# Fitting a minibinder to an archaeal cysteine methyltransferase

A tryptophan, the only one in the target sequence, sits in a loop of this archaeal cysteine methyltransferase, followed by two glutamates. A nearby loop carries a pair of tyrosines, and a helix offers lysines. Against this site we place an 85-residue helical minibinder. Every structure and binding outcome here is a model's prediction, not a measurement.

Target: MSANKKQKVKEKVYFFLKKIPKGKVTTYKAIANACNISPRQVGKILSENPYYNVPCHRVVRSDGNVGGFTWEEKQNQKKKITLLKKEGVNIKGKKILNFKQVFLYP

Starting binder: HVNLNDYKARALHSSAQLVQDPDIKTEAQFRRRMARLKRRLVRRLIRDLRAEGSSEGRVRRLARRLRRFFRRLLEIFVEQFREVQ

In silico complex, binder last:
Amino acid sequence: MSANKKQKVKEKVYFFLKKIPKGKVTTYKAIANACNISPRQVGKILSENPYYNVPCHRVVRSDGNVGGFTWEEKQNQKKKITLLKKEGVNIKGKKILNFKQVFLYP
Amino acid sequence: HVNLNDYKARALHSSAQLVQDPDIKTEAQFRRRMARLKRRLVRRLIRDLRAEGSSEGRVRRLARRLRRFFRRLLEIFVEQFREVQ
């Protein structure tokens, strides 16, 4: 994939993610399908997000597990959980309790 | 091999995350967190350059460039931090 095409795909991922409001989540799989890429590629693109207004912490696993999160150059799932809870997402351990109620397709 | 652009991208990503951190309540706190991030990434860059056998001249030059990049990031993201207050 050329550098130009790779950048266009990244911006599409960020565009869809900007639309997910506080208190809602989407999944790696949903973004992947919307952008015609793999969920693994979505994860990589999110780890490269340069924008303060693109809420990468709102992307979770399709089984309702919060998933991983890199924060301040370290893996930090607890920070992701904290951010989501402050936004009104109900989480117990690593799992979103009201997943069907807060899940949005991009 | 070590690529400075990778360290710049990591700096940018982590700086954007700090703007979104609800536990950072003041500009002084934000500046301290940015300084901590800078030290961490510069230390990693130096470590990785030395591990691949880079000359001390190259280590100093690239470390200086990354520190200079952080100065620019600080100017940009302090403004964005103020906007989200």

The binder's first helix runs past the target's P50, Y51, Y52 and W71, and the loop after it meets the target's K79 and K86. The second helix points arginines at the target's E72 and E73, while the third touches its Y52. Each round mutates the reference, meaning the best design so far.

## Round 1: P22A/R36Y

P22A/R36Y scores below the reference. The binder's loop residue P22 rests against the target's L83 and K86, while R36, in the second helix, forms a salt bridge with the target's E72. Alanine loosens the loop and tyrosine removes the charge. Either could matter, but the model cannot place this variant reliably.

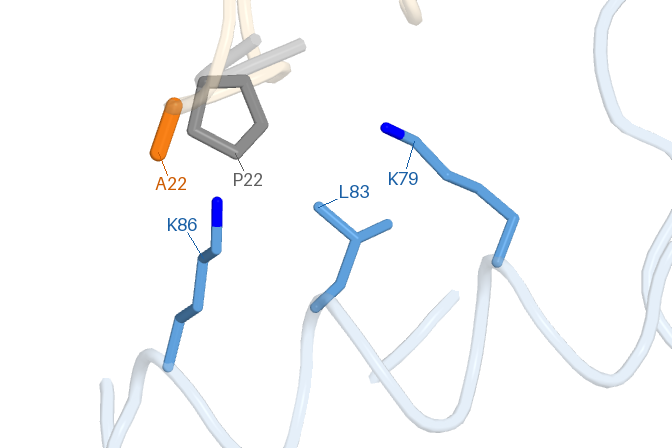
P22A near the target's K79, L83 and K86, with the old side chain gray, the new one orange and target residues blue. The close-ups each come from a single predicted structure, whose polar contacts are dashed; the description keeps to bonds found in a majority of the models.

## Round 2: Q17N/Q80L

With Q17N/Q80L, the design scores far below the reference. The binder's Q17 lies against the target's W71 and hydrogen bonds to the backbone of T70 and E72, which the shorter asparagine may not reach. Leucine also removes the amide of binder Q80, beside the target's Y52. No dependable pose emerges to separate these effects.

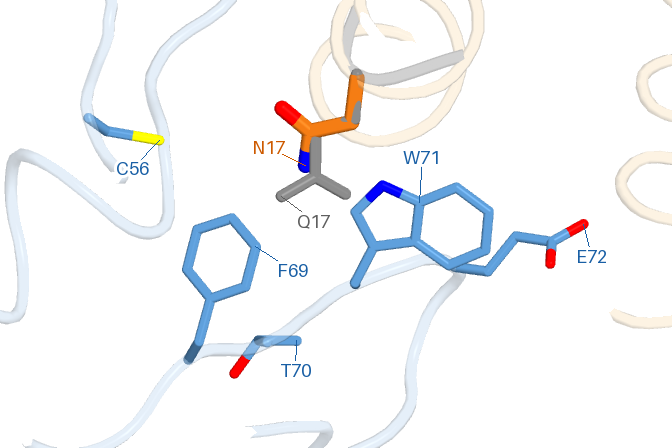
Q17N overlaid on the reference pose, with the target's C56, F69, T70, W71 and E72.

## Round 3: D21S/L37K

D21S/L37K is much less likely to bind, by the model. The binder's D21 both touches the target's W71 and pairs with K79, and serine cannot supply that charge. Binder L37 only grazes the target's E73. A lysine there might seem a good partner, but the variant's placement is uncertain.

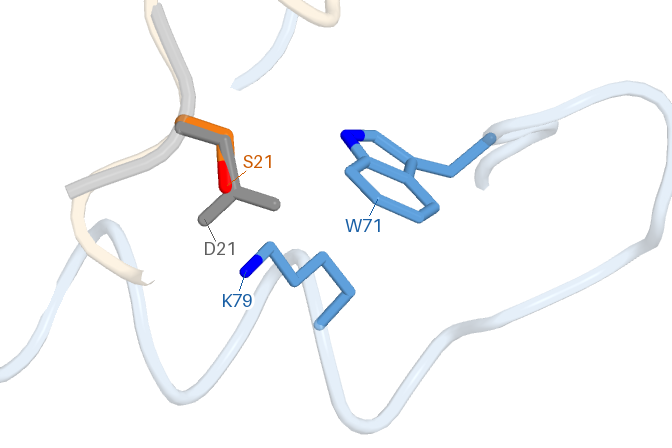
D21S overlaid on the reference pose, with the target's W71 and K79.

## Round 4: S14R

S14R scores below the reference. The binder's S14, in the first helix, hydrogen bonds to the target's E73. Arginine offers a complementary charge, yet the model finds no convincing pose, so the position may lack room for a long side chain.

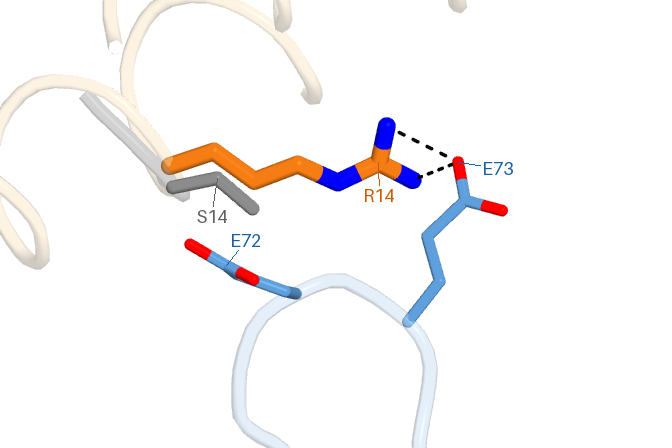
S14R beside the target's E72 and E73.

## Round 5: Q20M/D23E

The model puts Q20M/D23E far below the reference. The binder's Q20 leans on the target's Y52 and hydrogen bonds to its backbone, a bond methionine is ill equipped to replace. Binder D23 pairs with the target's K79 and K86, and glutamate moves that charge farther out. Either change could explain the poorly defined complex.

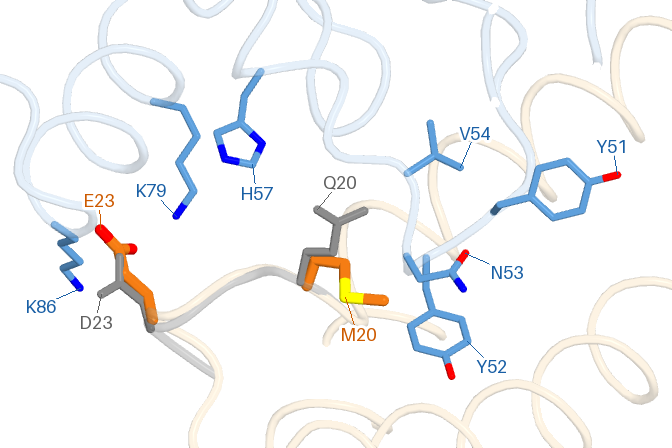
Q20M/D23E overlaid on the reference pose, with the target's Y51, Y52, N53, V54, H57, K79 and K86.

## Round 6: D23N/R40K

D23N/R40K also scores far below the reference. Asparagine keeps the shape of binder D23 but lacks the charge for its salt bridges. Binder R40 hydrogen bonds to the backbone of the target's E72, and lysine offers fewer donors while staying positive near the target's K74. Conservative as both look, the pose becomes unreliable.

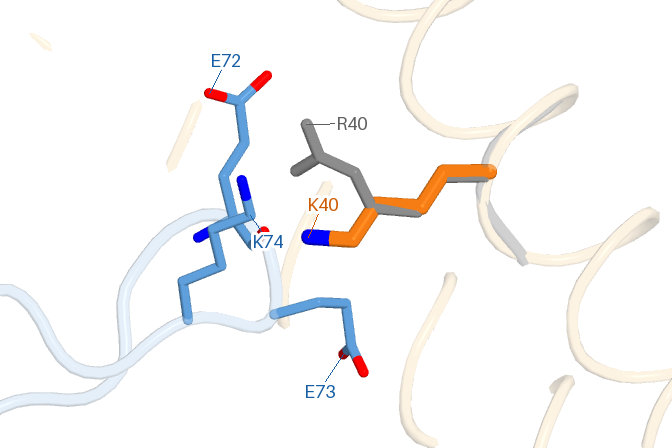
R40K overlaid on the reference pose, with the target's E72, E73 and K74.

## Round 7: R10Y/D21R

By the model, R10Y/D21R is far less likely to bind. Tyrosine removes the salt bridge between binder R10 and the target's E73, while arginine at binder position 21 puts a positive charge by the target's K79. Both plausibly contribute, though there is no trustworthy structure to check.

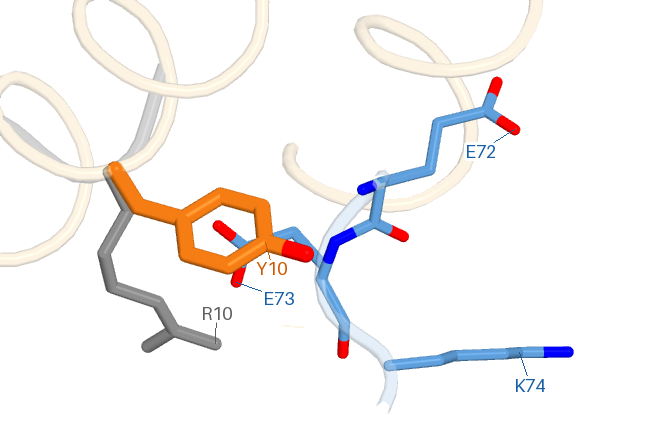
R10Y overlaid on the reference pose, with the target's E72, E73 and K74.

## Round 8: N5D

N5D scores about level with the reference. Neither side chain, early in the binder's first helix, keeps a steady contact with the target, which fits the indifference to charge. The starting design remains the reference.

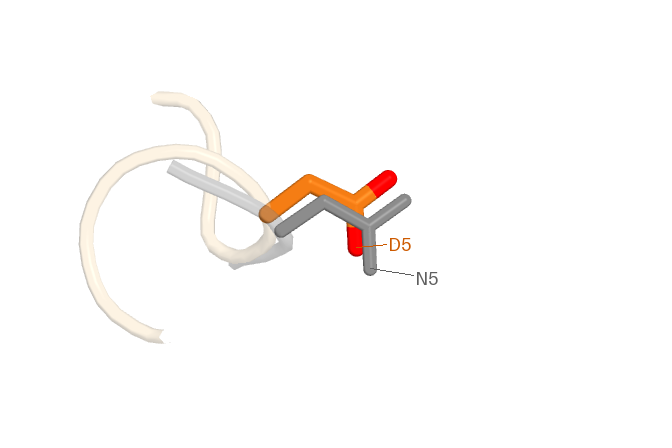
N5D, with no target residue close enough to draw.

## Round 9: D21E/D23Y

D21E/D23Y lands far below the reference, with no clear binding pose. Glutamate lengthens the binder's link to the target's K79, and tyrosine removes the charge shared between K79 and K86. Every replacement of either aspartate has fared badly, suggesting that short acidic side chains suit this loop, although none was tested alone.

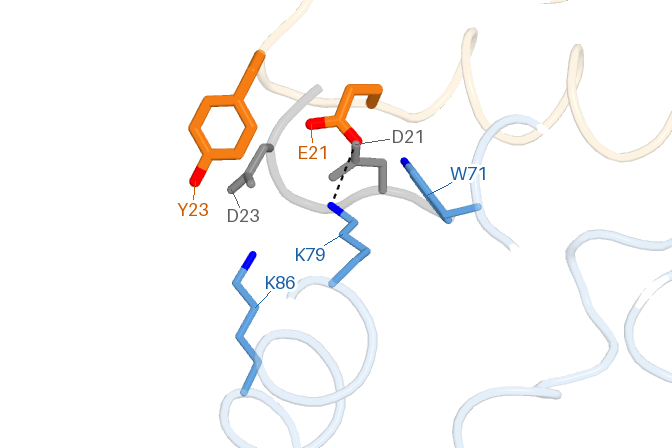
D21E/D23Y with the target's W71, K79 and K86.

## Round 10: Y7W/L18I

Y7W/L18I scores above the reference and takes its place. Binder position 7 has no lasting target contact before or after, and I18 sits against the target's E72 as L18 did. Elsewhere, the backbone hydrogen bond from binder H13 to the target's N49 gives way to one with L46, and binder R36 and R44 lose their salt bridges. These contacts do not explain the gain, and neither mutation can be singled out.

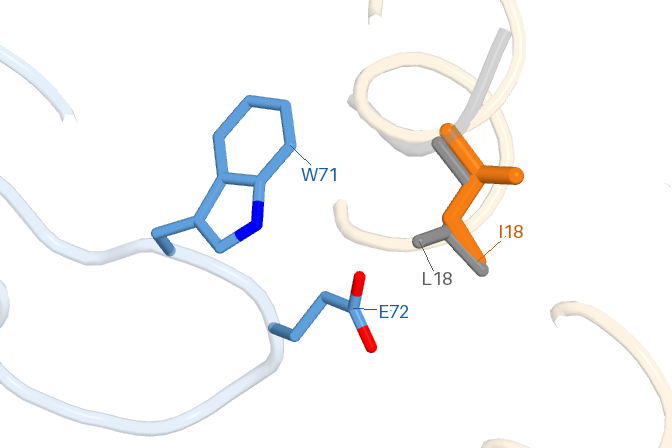
L18I beside the target's W71 and E72.

## Round 11: S14E/L41F

S14E/L41F scores far below the new reference. The binder's S14 now just brushes the target's E72 and E73, so glutamate brings bulk and like charge toward both. Phenylalanine enlarges binder L41, which already touches E73. The pose is uncertain, but crowding at position 14 would fit both this result and S14R.

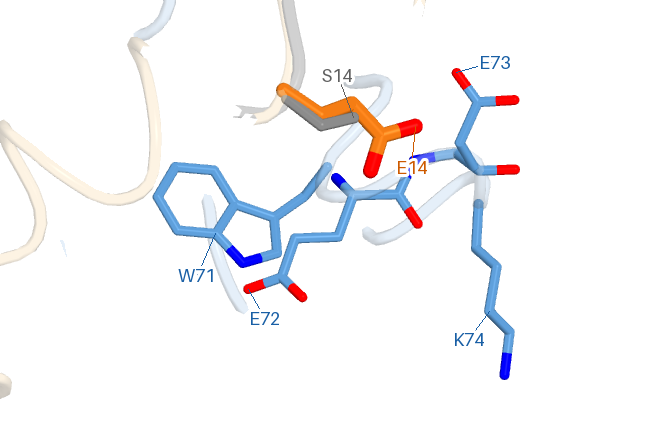
S14E overlaid on the reference pose, with the target's W71, E72, E73 and K74.

## Round 12: Q80E

Q80E is less likely to bind, by the model, which no longer settles on a pose. The binder's Q80 lies against the target's Y52. Glutamate is nearly the same shape, so the likely cost is gaining a charge or losing the amide's donor group. The latter would also fit the earlier Q80L.

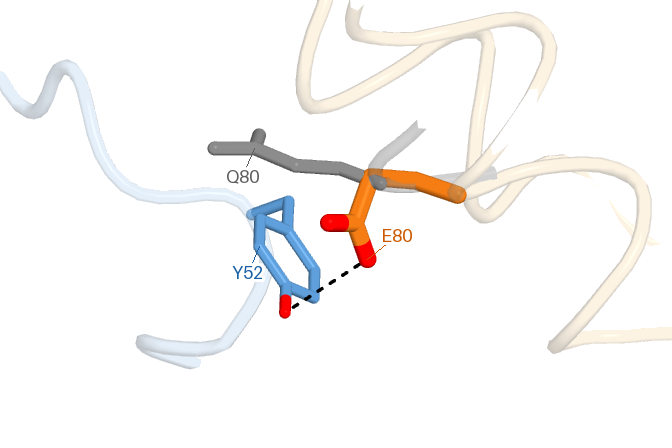
Q80E beside the target's Y52.

## Round 13: A16M/R33S

For A16M/R33S, the design scores far below the reference. The binder's A16 nestles against the target's P50 and Y51, where methionine may not fit. Serine also removes the salt bridge from binder R33 to the target's E72. Without a credible pose, the cause stays open.

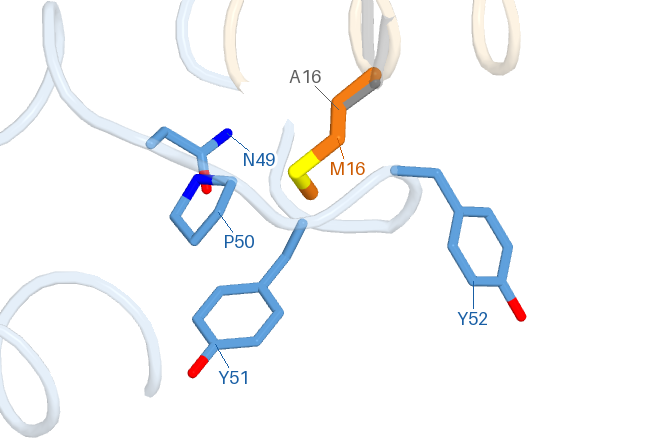
A16M overlaid on the reference pose, with the target's N49, P50, Y51 and Y52.

## Round 14: R10Y/R40Y

R10Y/R40Y is far less likely to bind, by the model. In the reference, binder R10 touches the target's E73, and binder R40 holds E72 through a salt bridge and a backbone hydrogen bond. Tyrosines strip positive charge from beside this acidic pair, which may be why no firm placement appears.

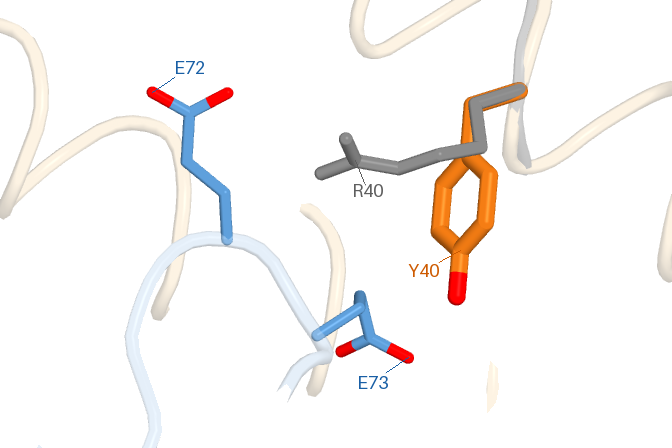
R40Y overlaid on the reference pose, with the target's E72 and E73.

## Round 15: F77R

F77R scores far above the reference and is carried forward. In the binder's third helix, F77 hardly reaches the target's P50, whereas R77 hydrogen bonds to its backbone. A flexible donor probably suits that carbonyl better than a phenyl ring.

Other contacts shift too. Binder S14 settles against the target's E72, and binder R44 regains its salt bridge with E73, though near the positive K74. Binder H13, A16 and Q20 lose their contacts with the target's L46, P50 and Y51, respectively.

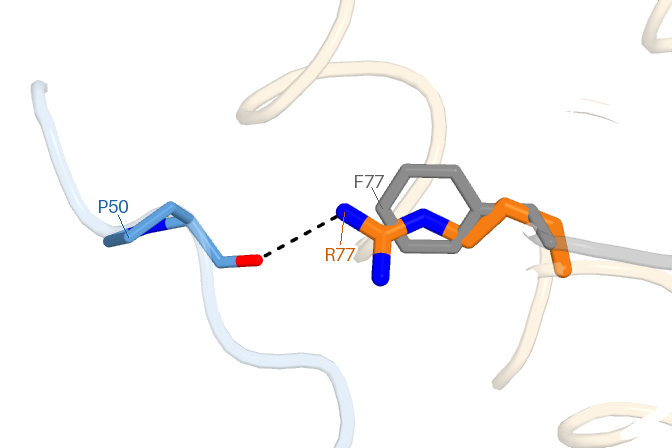
F77R beside the target's P50.

## Round 16: H13S/E79R

H13S/E79R scores above the reference and replaces it. The binder's H13 presses against the target's S47, E48 and N49 and hydrogen bonds to the S47 backbone. Serine gives up that packing but bonds to the backbone of both S47 and N49. Binder position 79 has no steady target contact either way.

Binder A16 trades the target's Y52 for P50, while binder Q20 rests on Y52 and bonds to the Y51 backbone again. The smaller serine may let the helix seat better, but the charge reversal at position 79 could also contribute.

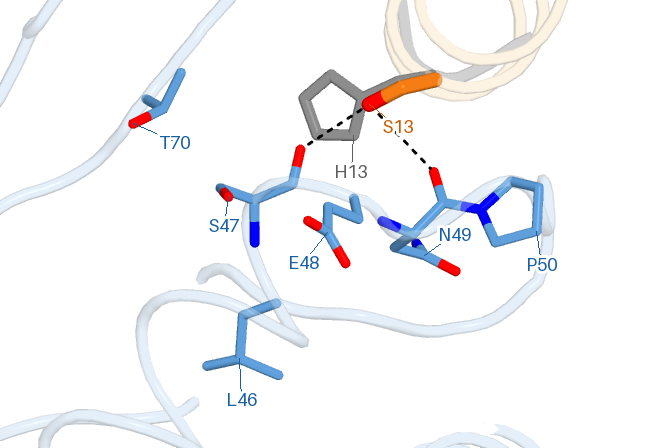
H13S with the target's L46, S47, E48, N49, P50 and T70.

## What this target wants

The best design carries Y7W/H13S/L18I/F77R/E79R. It scores far above the start, and the model is confident in its interface.

Final binder: HVNLNDWKARALSSSAQIVQDPDIKTEAQFRRRMARLKRRLVRRLIRDLRAEGSSEGRVRRLARRLRRFFRRLLEIRVRQFREVQ

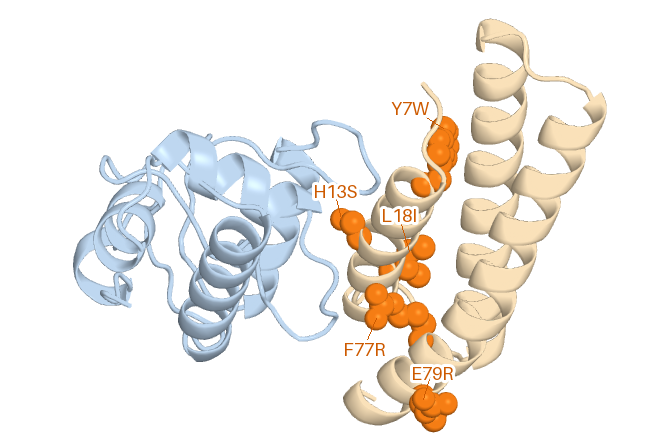
The final complex, with the target pale blue, the binder pale orange and side chains that differ from the start as orange spheres.

The predictions favor hydrogen bonds to the target's loop backbones. Binder S13 reaches S47 and N49, Q17 reaches T70 and E72, Q20 reaches Y51, Y52 and V54, and R77 reaches P50. Of these, only R77 has its benefit isolated by a single mutation.

Around those bonds, the favored design keeps small side chains at binder positions 14 and 16, with L12 against the target's P50 and I18 against E72. Binder V19, Q80, E83 and V84 gather around the target's Y52, and position 80 prefers glutamine to glutamate.

Charges follow the local surface. Binder D21 and D23, flanking P22, meet the target's lysines K79 and K86, while binder R10, R33, R40 and R44 face its glutamates E72 and E73. The predictions argue against adding bulk at binder positions 14 and 16, shortening Q17, removing backbone donors or disturbing those charge pairs, though most of that evidence comes from paired mutations.